User: The target is a nucleotidyltransferase from Collinsella: MKKYENFASALANLEDAPNQDLNNDFVQSGLINKFNLQFELSWKLLKRLLEYEGATLAASGSPRAILKESYRFYDFIDEAAWLDMLRDRNTNVHIYDNKLAQDLIQRILNVYIPAFCQLRDGLTKRYGELLLAPDDQFV

The starting minibinder is: MSLIDDAFEIFEKFWANVDAWNAAKTIKGLQRALAGLKKQYAKMSSIEKRMTDPEEKAFAQEMLGFFAVIIKEAEDDLLEAIDKDNQ

Reply: Every structure and effect here is a computed prediction, with nothing measured in a lab.

User: Is a candidate with binder substitutions Glu12 to Asp and Glu62 to His worse at binding than the starting design?

Reply: Yes, it is predicted to be far worse. Glu12 rests against target Val93 and His94 and hydrogen-bonds to the latter, while the shorter Asp only grazes them. His62 loses the salt bridge to target Lys34. Either substitution could be responsible. The start remains the template, meaning the best design so far.

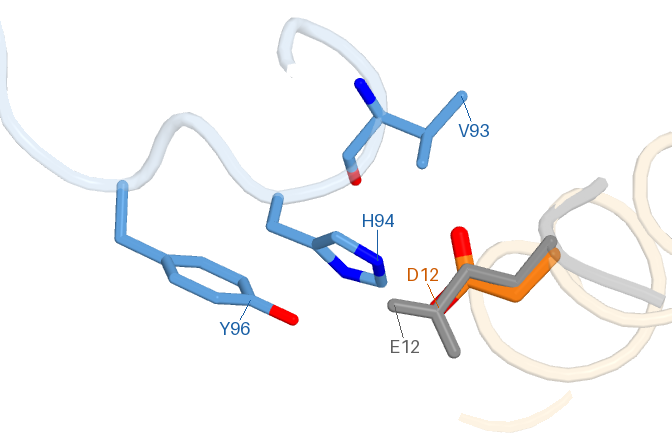
Glu12 to Asp near target Val93, His94 and Tyr96, with the old side chain gray, the new one orange and target residues blue. Each close-up shows one of several predicted models, with close polar atoms joined by dashes; the description keeps to bonds found in a majority of the models.

User: True or false: relative to the template, Asn22 to Ser would favor binding.

Reply: False; it is expected to disfavor binding. Asn22, on the binder's first helix, hydrogen-bonds to target Glu40 and Lys44. Ser keeps the contact with target Trp43 but makes neither bond, probably because it is too short.

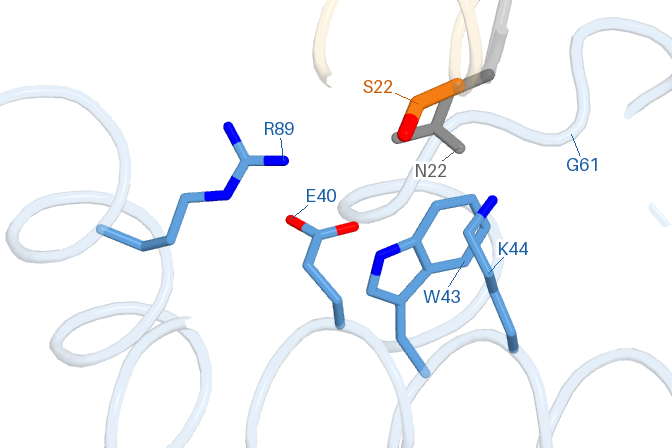
Asn22 to Ser, with target Glu40, Trp43 and Lys44.

User: Can a candidate with Trp21 to Gln and Leu79 to Gln out-bind the template?

Reply: Yes, in the prediction it can. Trp21 only brushes target Lys44, whereas Gln21 hydrogen-bonds to it, and binder Asn22 gives up its own bond to that lysine. Position 79, on the third helix, has no lasting target contact either way. The new bond may help, but neither substitution is tested alone. Both enter the template.

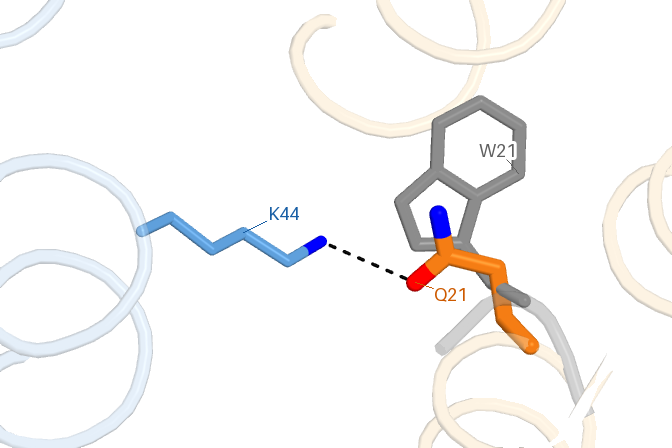
Trp21 to Gln beside target Lys44.

User: Is a candidate with Asp19 to Trp and Lys25 to Leu a worse binder than the template?

Reply: No, their predicted binding is comparable. Position 19 trades a salt bridge with target Arg89 for packing against target Arg89, Asn90 and Val93, and loop position 25 loses a faint touch on target Ser60. Binder Asn22 gains a hydrogen bond to target Arg89, while binder Trp15 and Val18 leave target Glu40. The gains and losses may cancel, and the template stays.

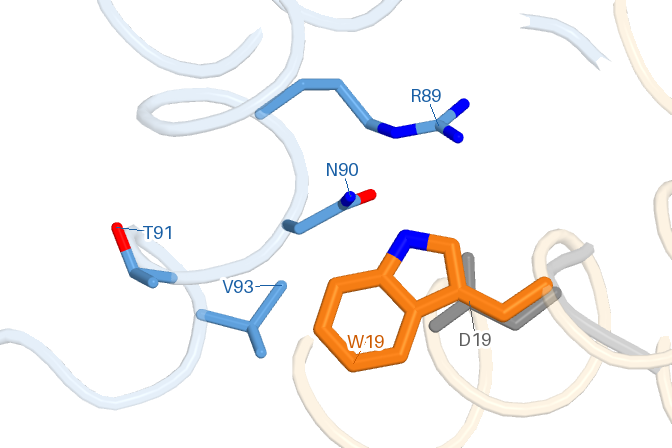
Asp19 to Trp, with target Arg89, Asn90 and Val93.

User: True or false: Lys25 to Arg would favor binding.

Reply: False; modelled binding is essentially unaffected. Arg hydrogen-bonds to the backbone of target Ser60, which Lys hardly reaches, but a bond from a loop may be too mobile to add much. Lys25 stays.

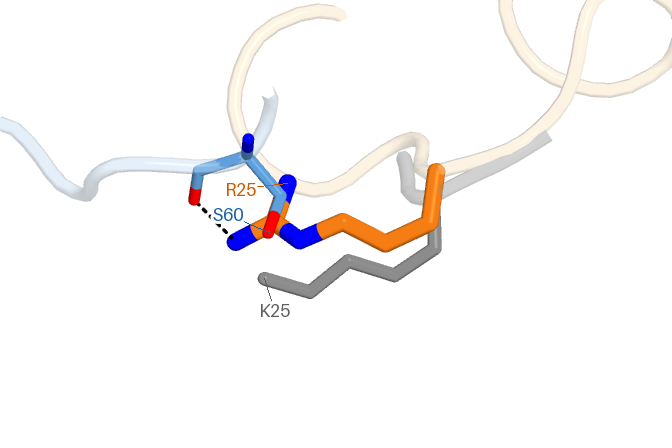
Lys25 to Arg beside target Ser60.

User: Can Glu12 to Asp together with Glu55 to Phe out-bind the template?

Reply: No, it is predicted to fall far short. In this template Glu12 only skims target Val93 and Tyr96, and Asp settles against that valine. On the third helix, Phe55 still lies against target Phe26 but cannot make glutamate's hydrogen bond to target Asn24. Binder Met63 also loses target Asn33. Both candidates with Asp12 fare badly, but each also removes a polar contact elsewhere, so the cause is unresolved.

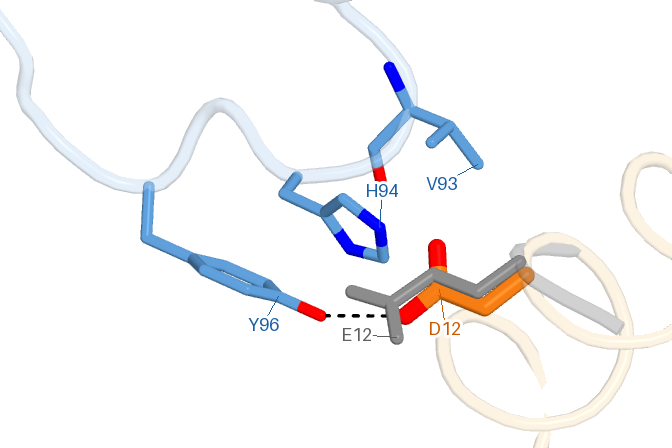
Glu12 to Asp, with target Val93, His94 and Tyr96.

User: Is the Phe8 to Met candidate worse at binding than the template?

Reply: No, they are computed to be comparable. Phe8 grazes target Ser29, Met makes no stable contact, and binder Met63 loses its packing on target Asn33. Position 8 seems peripheral, and Phe stays.

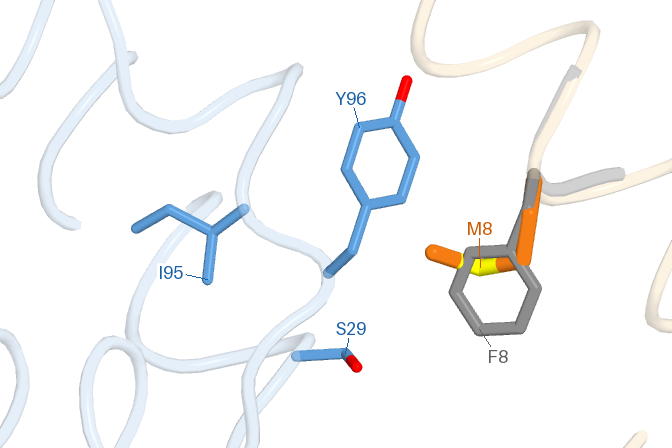
Phe8 to Met, with target Ser29, Ile95 and Tyr96.

User: True or false: Lys84 to Leu would favor binding.

Reply: False; predicted binding hardly moves. Lys84, near the end of the third helix, has only a glancing contact with target Glu51, so Leu probably gives up little by losing it. The template is unchanged.

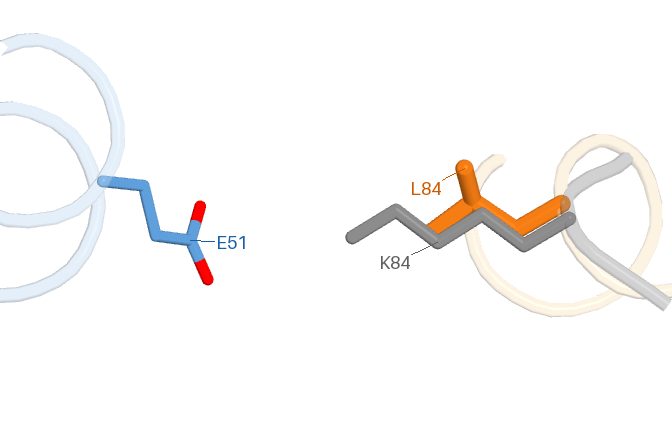
Lys84 to Leu near target Glu51.

User: Can the Ile47 to Gly candidate out-bind the template?

Reply: Yes, it is predicted to, and it becomes the template. Position 47 lies on the second helix, where neither residue engages the target. Elsewhere, binder Trp15 gains target Leu37, binder Met63 gains target Gly30, and binder Asn22 regains its bond to target Lys44, while binder Trp15, Phe66 and Val69 each lose some packing. The helices may settle differently, but the contacts do not clearly explain the gain.

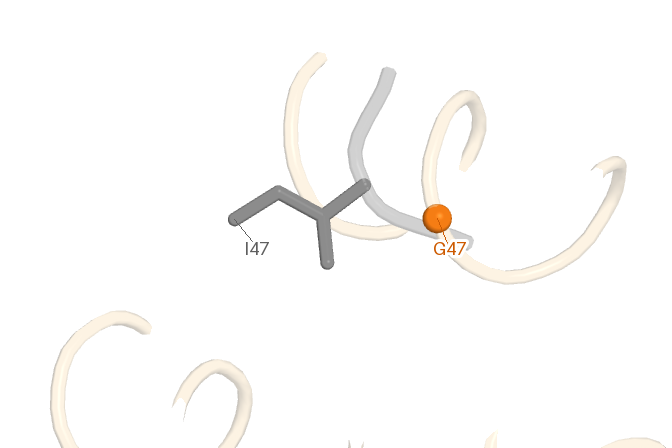
Ile47 to Gly, with no target residue near enough to draw.

User: Is the Phe66 to Ile candidate worse at binding than that template?

Reply: No, it is predicted to be better. Phe66, on the third helix, lies against target Asn13, Lys34 and Leu37. Ile keeps the last two and exchanges the first for target Asn33. Binder Val69, Ile70 and Glu73 gain packing on target Leu37, Glu40 and Leu41, respectively. A smaller hydrophobic side chain plausibly lets this helix sit more snugly. Ile66 is carried forward.

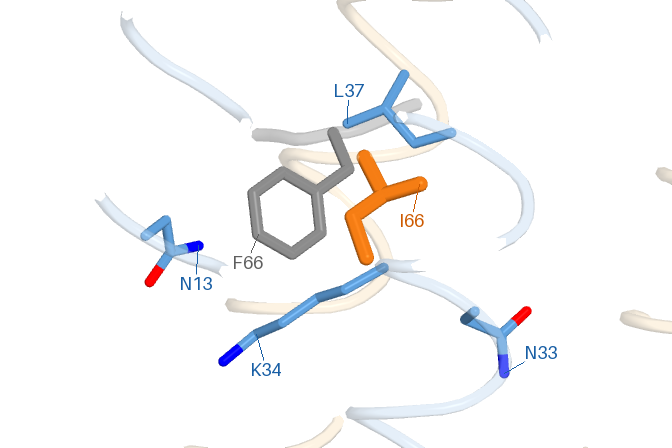
Phe66 to Ile among target Asn13, Asn33, Lys34 and Leu37.

User: True or false: Glu12 to Gly would favor binding.

Reply: False; binding is expected to stay about level. Glu12 here touches and hydrogen-bonds to target His94, whereas Gly merely brushes target Val93. That bond therefore looks dispensable, though the template keeps Glu12.

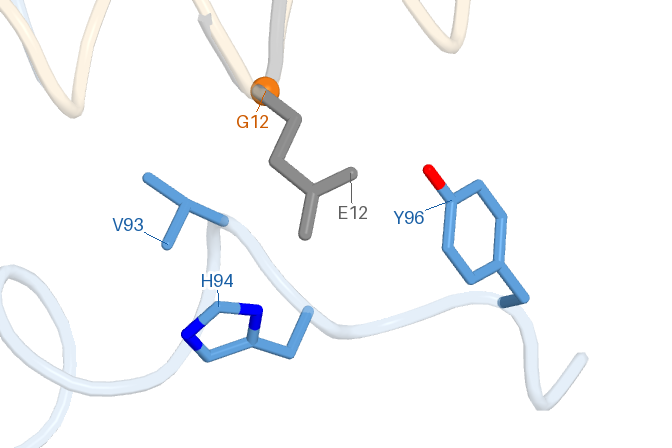
Glu12 to Gly, with target Val93, His94 and Tyr96.

User: Can a candidate with Glu73 to Asn and Asp77 to Trp out-bind the template?

Reply: No, its predicted binding falls far short. In the template, Glu73 forms a salt bridge with target Lys3, hydrogen-bonds to target Asn6 and leans on target Leu41, while Asp77 pairs with target Lys44. The candidate cannot be placed reliably on the target, so its contacts are unknown. Removing both acids from a positively charged patch is a likely cause, although their separate shares are unclear.

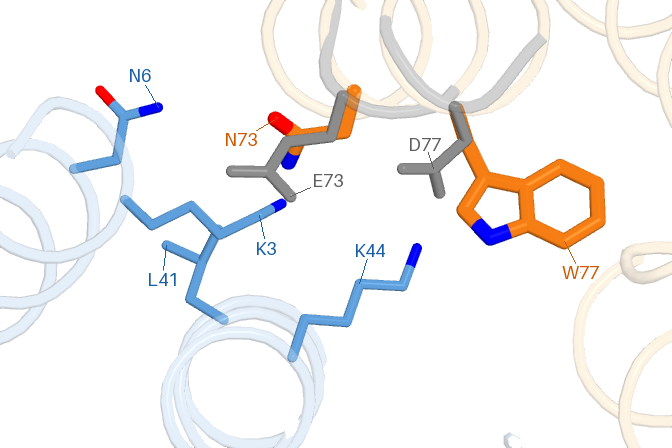
Glu73 to Asn and Asp77 to Trp laid onto the template's pose, with target Lys3, Asn6, Leu41 and Lys44.

User: Is the Ile66 to Glu candidate worse at binding than the template?

Reply: Yes, it is modelled as worse. Ile packs against target Asn33, Lys34 and Leu37. Glu hydrogen-bonds to the first, forms a salt bridge with the second and still touches the third, but binder Glu62 loses its packing on that lysine. The new bonds may not repay the cost of partly burying a charge near another acid, so Ile66 stays.

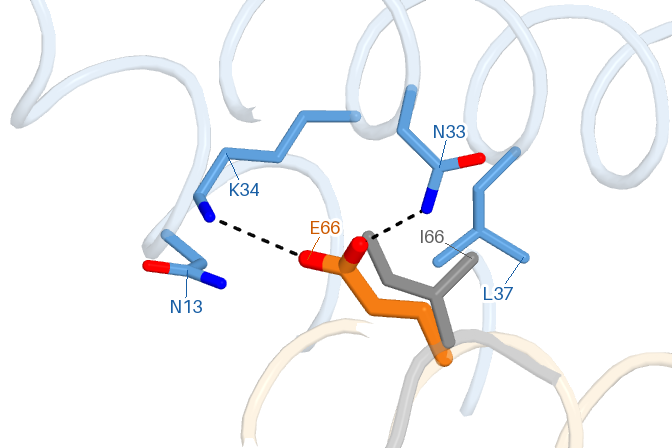
Ile66 to Glu among target Asn13, Asn33, Lys34 and Leu37.

User: True or false: Trp15 to Phe with Gln21 to Asp would favor binding.

Reply: False; the pair is predicted to disfavor it. Phe15 keeps contact with target Asn36 and Val93 and adds target Arg89, but lacks the ring NH that bonds to target Asn33. The shorter Asp21 loses the bond to target Lys44 despite its complementary charge. Binder Asn22 also lets go of target Glu40 and Trp43. Either substitution may contribute, and neither is kept.

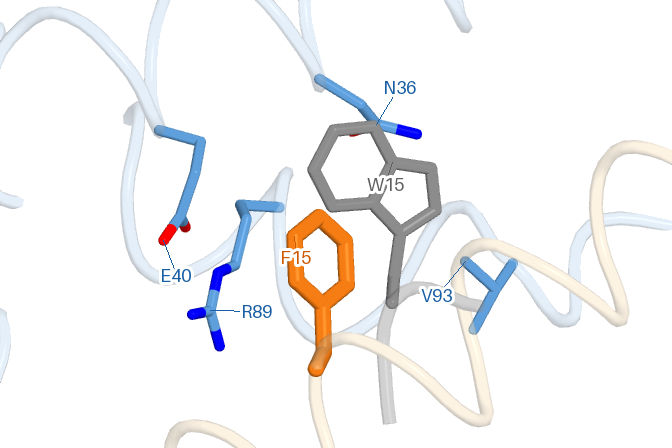
Trp15 to Phe, with the old binder laid onto the new pose beside target Asn36, Glu40, Arg89 and Val93.

User: Can the Ile4 to Tyr candidate out-bind the template?

Reply: No, it ties in the prediction. Early in the first helix, Ile4 rests on target Phe26, while Tyr rests on target Asp25 instead. It looks like an even exchange, and Ile4 stays.

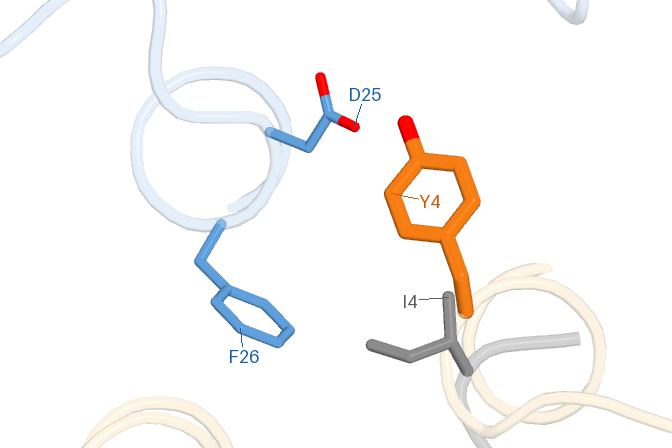
Ile4 to Tyr beside target Asp25 and Phe26.

User: Is the Glu12 to Gln candidate worse at binding than the template?

Reply: No, their computed binding is similar. Gln replaces the bond to target His94 with bonds to target Tyr96 and the backbone of target Val93. As with Gly, this suggests that the particular bonds made here matter little. Glu12 stays.

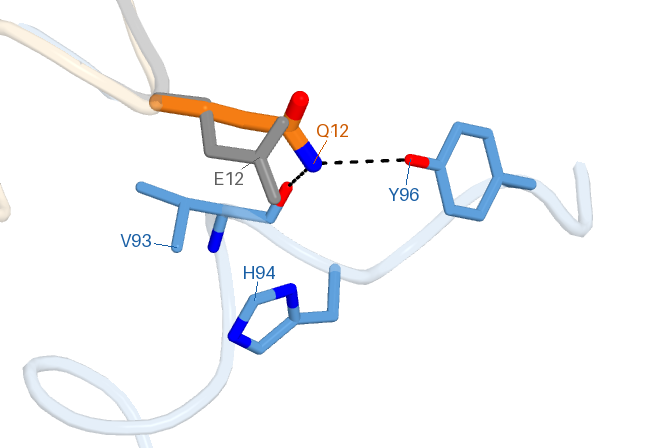
Glu12 to Gln, with target Val93, His94 and Tyr96.

User: Which design is best overall, and what does this target want from a binder?

Reply: The best design carries Trp21 to Gln, Ile47 to Gly, Phe66 to Ile and Leu79 to Gln. It is predicted to bind far better than the start, with a confidently modelled interface. Its sequence is: MSLIDDAFEIFEKFWANVDAQNAAKTIKGLQRALAGLKKQYAKMSSGEKRMTDPEEKAFAQEMLGIFAVIIKEAEDDLQEAIDKDNQ

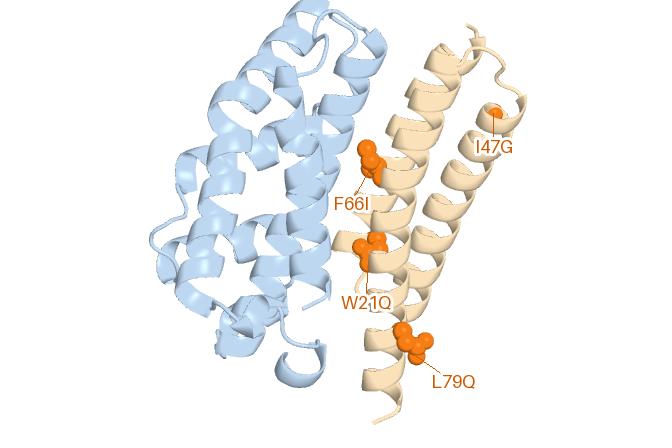
The final complex, with the target pale blue, the binder pale orange and side chains that differ from the start as orange spheres.

The predictions favor an interface carried by the binder's first and third helices. The third supplies a hydrophobic strip: Phe59 on target Phe26, Met63 on target Gly30 and Asn33, and Ile66, Val69 and Ile70 around target Leu37. Position 66 does better with compact, nonpolar Ile than with Phe or Glu. Acids flank the strip, with binder Glu55, Glu62, Glu73, Asp77 and Glu80 meeting target Asn24, Lys34, Lys3, Lys44 and Arg48, respectively.

On the first helix, the predictions favor side chains long enough to hydrogen-bond: Trp15 to target Asn33, Gln21 to target Lys44 and Asn22 to target Glu40. Binder positions 4, 8, 25 and 84 tolerate the substitutions tried, and Gly47 seems to help indirectly. The predictions argue against shortening Asn22 to Ser or placing an acid at 66. On the evidence of paired substitutions only, they also argue against stripping acids from the third helix, combining Phe15 with Asp21, and using Asp at 12, where Gly and Gln are tolerated.